The target was the polymerase beta nucleotidyltransferase domain-containing protein from unclassified Elusimicrobiota.

Target sequence: MTNKEAEKWAIEEARRITRSILKGRDVRTWLFGSRAAGNARSFSDIDIALDAGAKPVTRELLVRLSCALEESNIPFRVDIVDIHNVSPAVRENIEKDGQLWTD

Starting nanobody binder, numbered sequentially along the chain: QVQLQESGGGLVQAGGSLRLSCAKSGRTVIVRAMGWFRQAPGKEREFVAAISLSYGNTNYADSVKGRFTILRDKGMNTAYLQMNSLEPEDTAVYYCAADRTFYILSDEFEFWGQGTQVTVSS

In silico complex, binder last:
Amino acid sequence: MTNKEAEKWAIEEARRITRSILKGRDVRTWLFGSRAAGNARSFSDIDIALDAGAKPVTRELLVRLSCALEESNIPFRVDIVDIHNVSPAVRENIEKDGQLWTD
Amino acid sequence: QVQLQESGGGLVQAGGSLRLSCAKSGRTVIVRAMGWFRQAPGKEREFVAAISLSYGNTNYADSVKGRFTILRDKGMNTAYLQMNSLEPEDTAVYYCAADRTFYILSDEFEFWGQGTQVTVSS
């Protein structure tokens, strides 16, 4: 498997796991970070943001998602964060360059 | 189990400064946030400050804003609390805490140190 094929698979697997756990919940998900900016080589991290509206998701849900992603076969570190827990600059980057994931 | 070890506590006169350190060691669980809490005798433990290790954003209790600064090292294994303009009301046992999530807006941290005493005299 090439580095590009591994990255593609890893991003798709992260999406699959994340959306499966969030099924039936009104939570938007975004891929963001240097991968979303489009000029990085192989990334060490996959950055995912959650947006459930006015309030952040519960810590329990973040733990469930983080554990599932860590227990997966994804060969990269996956960081998952609520949009309320990032700086305004990072939130702007998500809005500008983030890739919205849908079911 | 993640192990947290605090250091840097002690006795200081009002208006003085101290820097607390907290070193993470132990298991392979990835820690994503670190923070500081404190507990004075006869009082409930209260939040002081927290930092996201990867994103660097911080949260401070109102009582310490402008006086305390939370920092992390580049290796993301150590958090620091720089405490300036200390007041007698800052006297407490200070606990380091760490969490596997980036959640820094609550007191729901998973891992805790044993605490270090800070005493601010008049």

All structures and outcomes described here were computed predictions, with nothing measured in a laboratory.

## Variant 1: R32T, L105T, E108S

The binder with R32T in CDR1 and L105T and E108S in CDR3 was expected to bind less avidly than the starting design, which was the first reference. Two charged side chains and a hydrophobic one gave way to small hydroxyl-bearing ones. Neither binder could be placed reliably on the target, so contacts offered no explanation. The mutations were dropped.

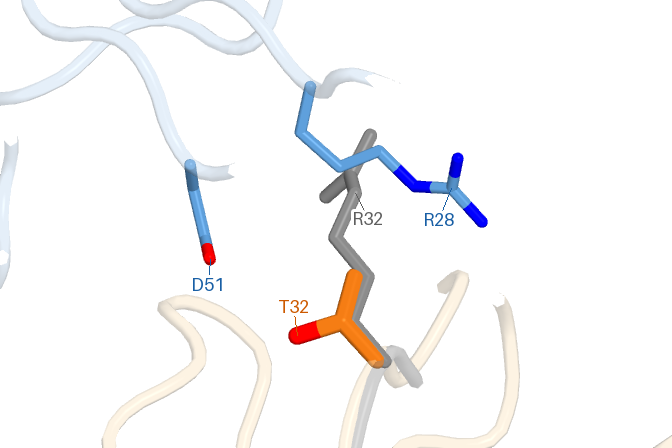
Binder mutation R32T near target R28 and D51, with the old binder laid onto the new pose, the old side chain gray, the new one orange and target residues blue. Here and below, any dashes link polar atoms that lie close in one sampled model; the text goes by what most predictions agree on, which may be fewer bonds.

## Variant 2: S54D, Y103D, E110S

In predicted binding, the variant combining S54D in CDR2 with Y103D and E110S in CDR3 was impaired. It added two carboxylates and removed another, along with an aromatic ring. The binding geometry remained uncertain, and no single mutation could be blamed. The reference stood.

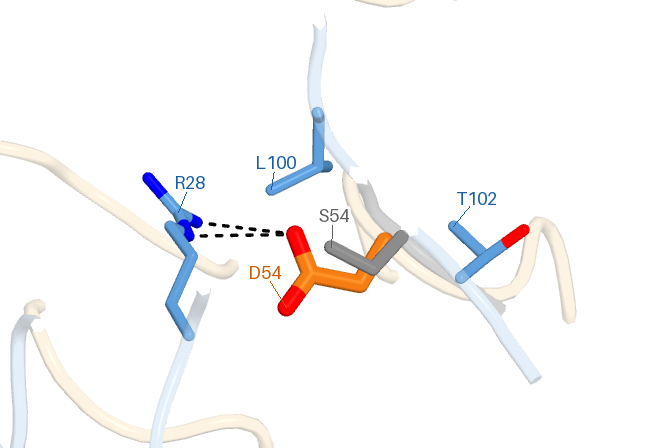
Binder mutation S54D near target R28, L100 and T102, with the old binder laid onto the new pose.

## Variant 3: D99T, L105Y

For D99T and L105Y, both in CDR3, the computed verdict was a weaker binder. The loop lost a negative charge and gained a bulky aromatic group, but still found no dependable placement from which to read a cause. Neither mutation was kept.

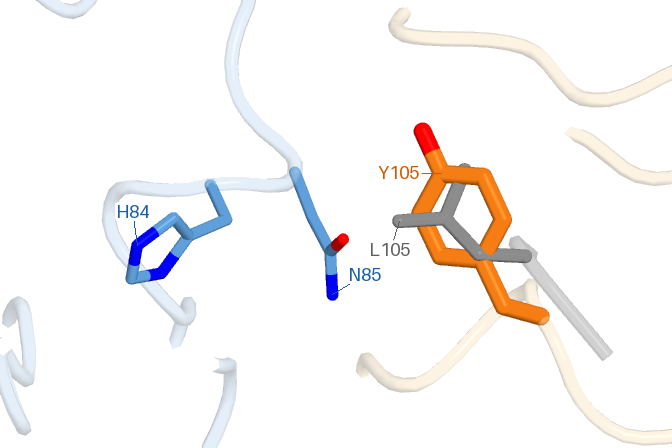
Binder mutation L105Y with target H84 and N85.

## Variant 4: N57E, T101V

With N57E in CDR2 and T101V in CDR3, predicted affinity rose, and a well-defined complex emerged. Binder E57 lay against target loop residues V86 and S87, hydrogen-bonding to both the backbone and the side chain of S87. Binder V101 met L62 and V63 on a target helix.

Both pairings made chemical sense. Glutamate reaches farther than asparagine and accepts hydrogen bonds well, while valine replaces the hydroxyl of threonine with a methyl suited to nonpolar neighbors. Their shares of the gain could not be separated here, and both entered the new reference.

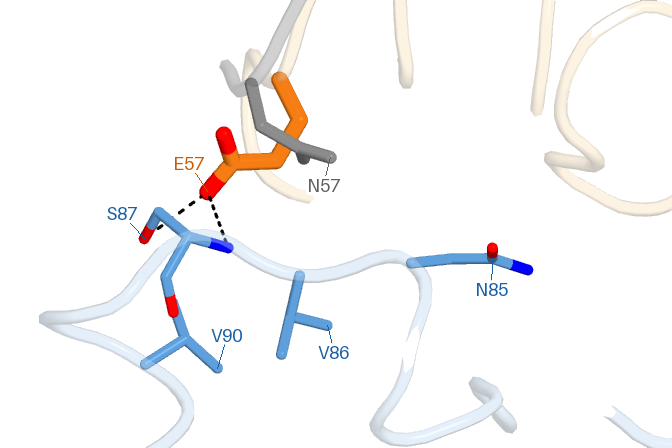
Binder mutation N57E with target N85, V86, S87 and V90.

## Variant 5: V101I, Y103T, S106N

In a word, the predicted effect of the CDR3 mutations V101I, Y103T and S106N was neutral. Binder I101 covered target L62 and V63 as valine had. Binder Y103 had hydrogen-bonded to the backbone of target V57 and rested against T58, R59 and L62, whereas threonine made no lasting contact. Binder N106 lost the serine's marginal touch on target R59, and binder F102 picked up target V86.

The tyrosine's contacts therefore seemed dispensable, although compensation by the other changes was possible. The reference was retained.

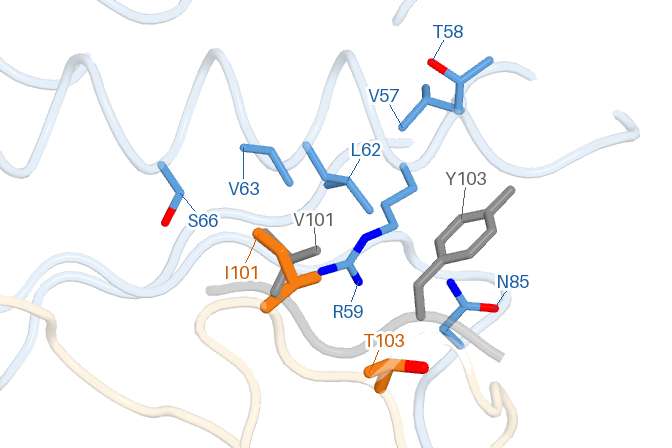
Binder mutations V101I and Y103T with target V57, T58, R59, L62, V63, S66 and N85.

## Variant 6: Y55F, F102H, L105K

Y55F in CDR2, with F102H and L105K in CDR3, made the binder more potent in modelled binding. Binder Y55 had packed against target F32 and V81 and hydrogen-bonded to D47. Phenylalanine, lacking the hydroxyl, simply lay against target F32 and D47. Binder residue 102 shifted from target N85 to V81, and binder K105 grazed target H84 and N85, where leucine had made no persistent contact. Elsewhere, binder E110 gained a salt bridge to target R59, and binder Y103 left target T58.

The lost hydrogen bond was evidently affordable, but no one mutation could be credited. All three were carried forward.

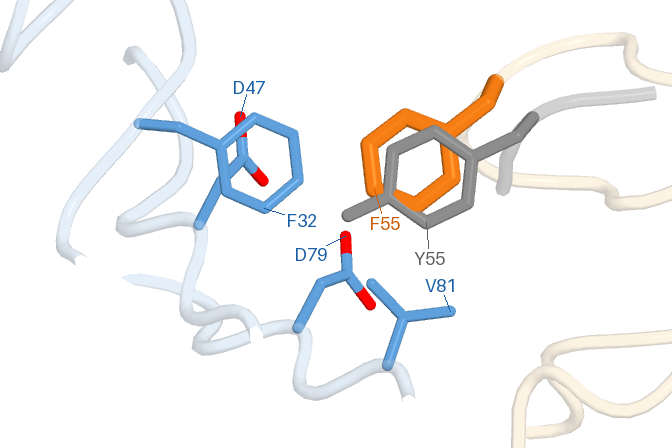
Binder mutation Y55F with target F32, D47, D79 and V81.

## Variant 7: V101T

The binder with the CDR3 reversion V101T was expected to bind less avidly than the reference. Threonine kept the contact with target L62 but lost V63, and binder Y103 also came away from target L62. Because the two side chains are nearly the same size, the likely cost was a polar hydroxyl set against a hydrophobic surface. This isolated a benefit of binder V101, which stayed.

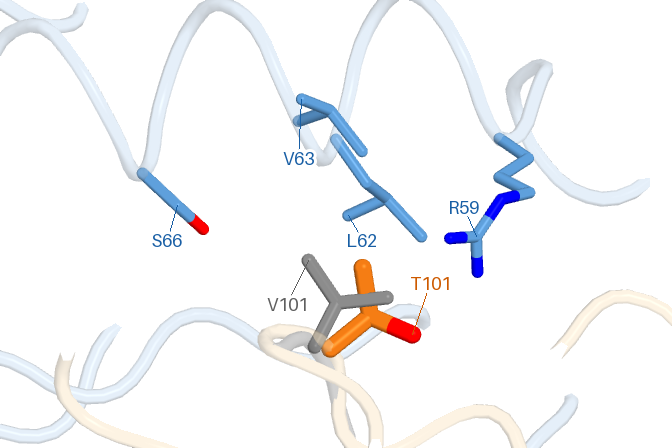
Binder mutation V101T with target R59, L62, V63 and S66.

## Variant 8: F55L, R100S

As to predicted binding, the variant with F55L in CDR2 and R100S in CDR3 was severely impaired. Binder F55 had rested on target F32 and D47, while leucine only brushed V81. Binder R100 had lain against target V63, while serine scarcely reached S66. Both replacements were smaller, so lost packing was a plausible cause, though either position might have dominated. Both were discarded.

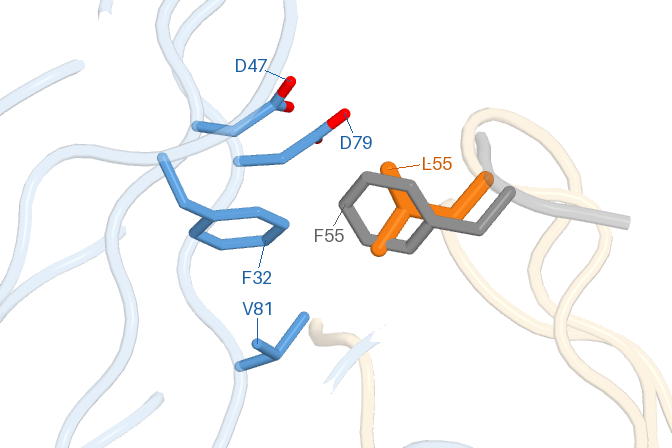
Binder mutation F55L with target F32, D47, D79 and V81.

## Variant 9: Y103D

For Y103D alone in CDR3, the computed verdict was a greatly improved binder. Tyrosine had touched target L62 and N85, and aspartate kept only N85. The other loops also adjusted. The backbones of binder I30 and V31 gained hydrogen bonds to target E70 and R77, respectively, and binder F55 exchanged target D47 for the nonpolar V90. Binder R32 lost its salt bridges to target E70 and D79.

The aspartate's own contact did not explain so large a gain. Removing the bulky ring may have let CDR1 and CDR2 seat more favorably. The same mutation had been part of the weaker variant 2, but with different companions and in a binder with no settled pose. Here it became part of the reference.

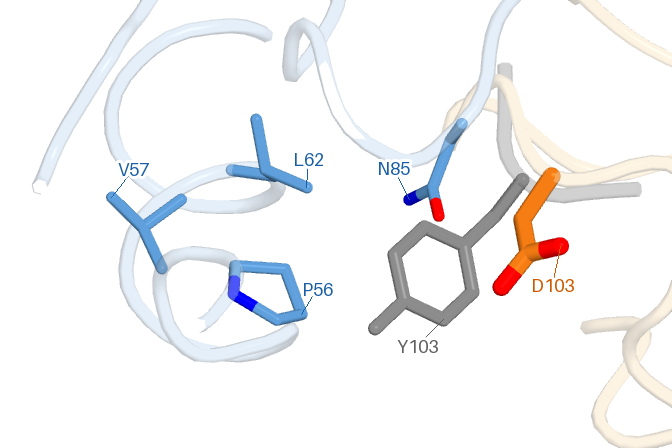
Binder mutation Y103D with target P56, V57, L62 and N85.

## Variant 10: S54N

With S54N introduced in CDR2, predicted affinity fell sharply. Binder S54 had hydrogen-bonded to both target R77 and D79, whereas asparagine engaged only D79. Binder framework residue K74 also lost its packing against target R77, and binder H102 lost its hydrogen bond to the backbone of target N85. A contact gained between binder V101 and target V63 did not compensate.

A serine hydroxyl can both donate and accept a hydrogen bond in very little space, which probably suited this pair of opposite charges. Serine was retained.

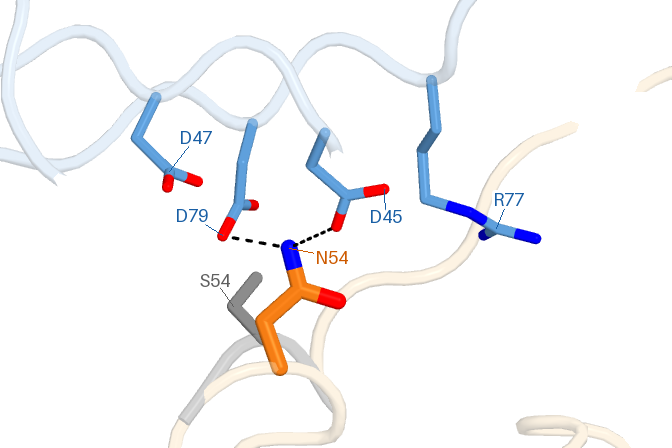
Binder mutation S54N with target D45, D47, R77 and D79.

## Variant 11: I30T

The one-word prediction for I30T in CDR1 was better. Like isoleucine, threonine lay against target E70 and R77 and hydrogen-bonded to E70 through its own backbone, so the contacts did not explain the gain. A smaller, polar side chain may have been more comfortable beside charged neighbors. The variant became the reference.

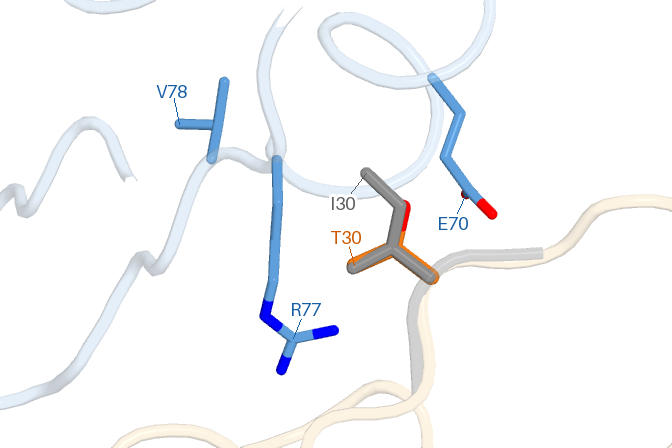
Binder mutation I30T with target E70, R77 and V78.

## Variant 12: L53I

L53I in CDR2 left the binder about as potent as the reference in modelled binding. Both isomers only skimmed target R77, so moving the side chain's branch point presumably altered little at the interface. Leucine stayed.

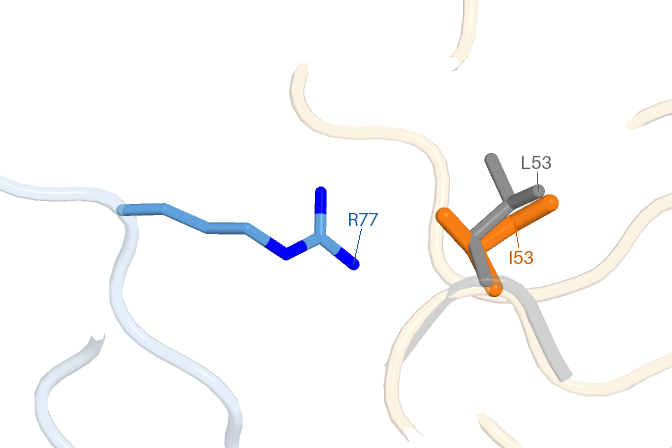
Binder mutation L53I with target R77.

## Variant 13: F55M, H102F

The binder with F55M in CDR2 and H102F in CDR3 was expected to bind far less avidly than the reference. Methionine kept the ring's contacts with target F32 and V90 but lost V81. Binder H102 had also packed against target V81 and hydrogen-bonded to the N85 backbone. Phenylalanine, whose ring cannot make that bond, merely grazed N85.

Binder V31 and S54 lost hydrogen bonds to target R77, as did binder R32 to target S66. New contacts from binder T30, E57 and I104 to target E70, V90 and N85, respectively, were not enough. Uncovering target V81 and disturbing the polar network may both have mattered. Neither mutation could be singled out, and neither was kept.

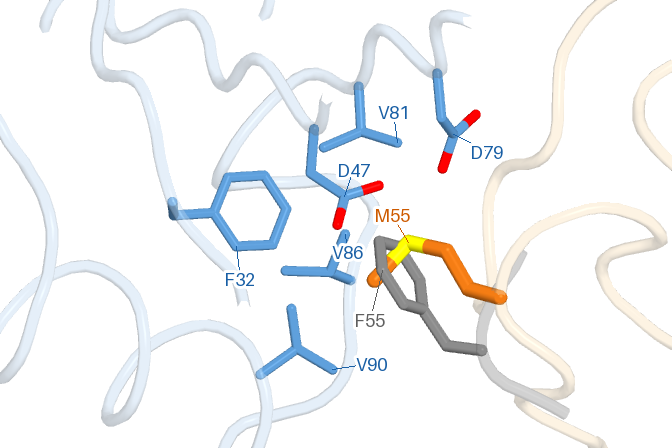
Binder mutation F55M with target F32, D47, D79, V81, V86 and V90.

## Variant 14: V31I

In predicted binding, the CDR1 variant V31I was essentially unchanged. Either residue hydrogen-bonded to target R77 through the binder backbone, which probably explained why an extra side-chain carbon mattered little. The reference kept valine.

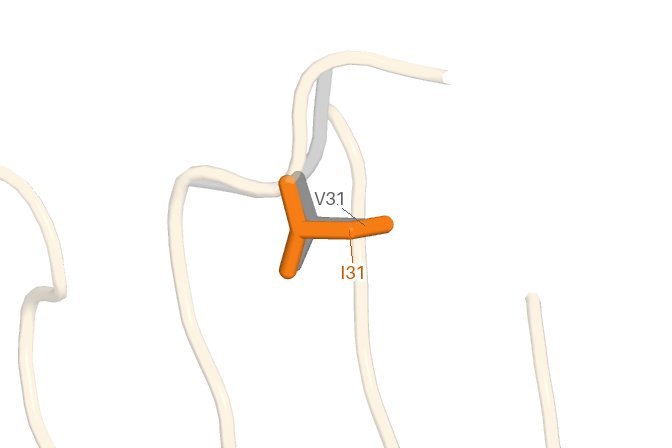
Binder mutation V31I, with no target residue near enough to be drawn.

## Variant 15: H102I

For H102I in CDR3, the computed verdict was a much weaker binder. Isoleucine preserved packing against target V81 but could not supply the hydrogen bond to the N85 backbone. Binder R32 lost its bond to target S66 and formed a salt bridge with D79, close to the like charge of target R77. Binder T30 left target R77, and binder F55 slipped from target V90 to D47.

Nonpolar packing alone thus appeared insufficient here, and the polar histidine ring may have helped hold the wider interface in register. Histidine was retained.

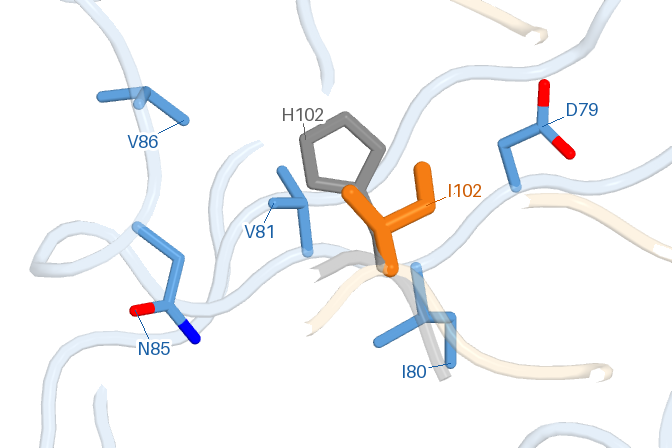
Binder mutation H102I with target D79, I80, V81, N85 and V86.

## Variant 16: T30D, S54R

With T30D in CDR1 and S54R in CDR2, predicted affinity dropped steeply. Binder D30 lost the threonine's packing and backbone hydrogen bond and placed a negative charge near target E70. Binder R54 formed salt bridges with target D45, D47 and D79 but gave up the serine's bond to R77.

Binder R32 again left target S66 for D79 and the vicinity of R77. Binder V31 lost target R77 and binder F55 lost target V90, although binder V101 gained target V63. Charge repulsion, the bulk of arginine or both may have outweighed the new salt bridges. The mutations were dropped.

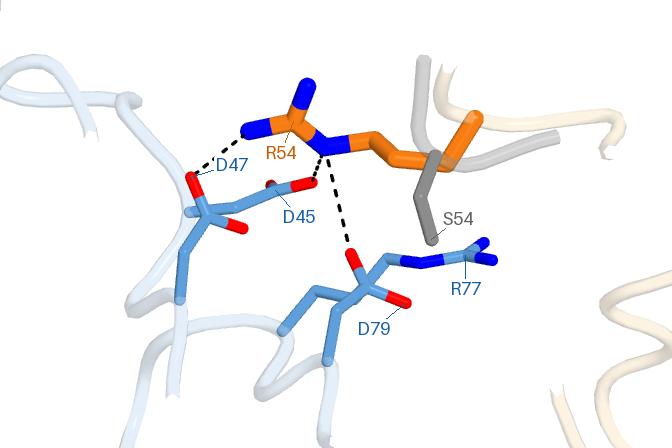
Binder mutation S54R with target D45, D47, R77 and D79.

## The final design

The best design overall was variant 11, which carried I30T, Y55F, N57E, T101V, F102H, Y103D and L105K. It was predicted to bind far better than the starting nanobody, through a confidently modelled interface.

Final sequence: QVQLQESGGGLVQAGGSLRLSCAKSGRTVTVRAMGWFRQAPGKEREFVAAISLSFGETNYADSVKGRFTILRDKGMNTAYLQMNSLEPEDTAVYYCAADRVHDIKSDEFEFWGQGTQVTVSS

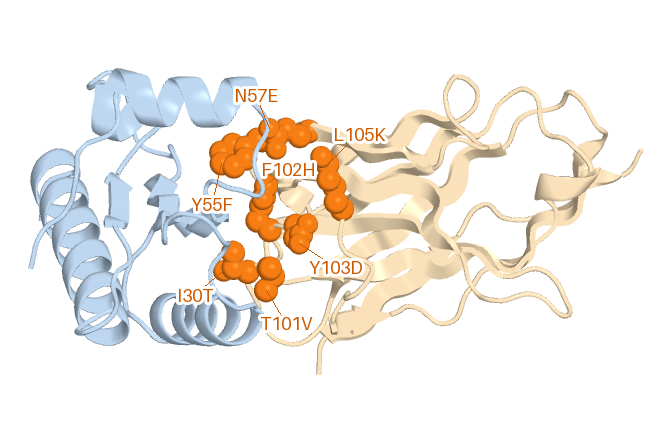
The whole final complex, with the target pale blue, the binder pale orange and side chains that differ from the start as orange spheres.

## What the predictions favored

The clearest preferences came from single mutations. The predictions favored a small hydroxyl at binder position 54, bridging target R77 and D79, and a nonpolar side chain at binder 101, against target L62 and R59. At binder 102 they favored histidine, which both covered target V81 and bonded to the N85 backbone. Aspartate was much preferred to tyrosine at binder 103, beside target N85, and threonine was preferred to isoleucine at binder 30, beside target E70 and R77.

Combined mutations gave less direct support for a phenyl ring at binder 55, against target F32, V81 and V90, and a hydrogen-bond acceptor at binder 57, facing target S87. The same held for the long, basic binder R100, which lay along target V63, S66 and C67 and paired with E70. In the final model, binder R32 also engaged target S66, V78 and I80, binder K74 paired with target D45, and binder D99 and the E108 backbone held target R59. Binder positions 31 and 53 tolerated conservative changes.

The changes to avoid, by these predictions, were a larger side chain at binder 54, a hydroxyl at 101, the loss of hydrogen bonding at 102 and, less certainly, a negative charge at 30 or smaller residues at 55 and 100. Added salt bridges were no guarantee of better predicted binding. The favored binder combined well-fitted nonpolar packing with compact hydrogen bonds, several of them involving the backbone of one partner.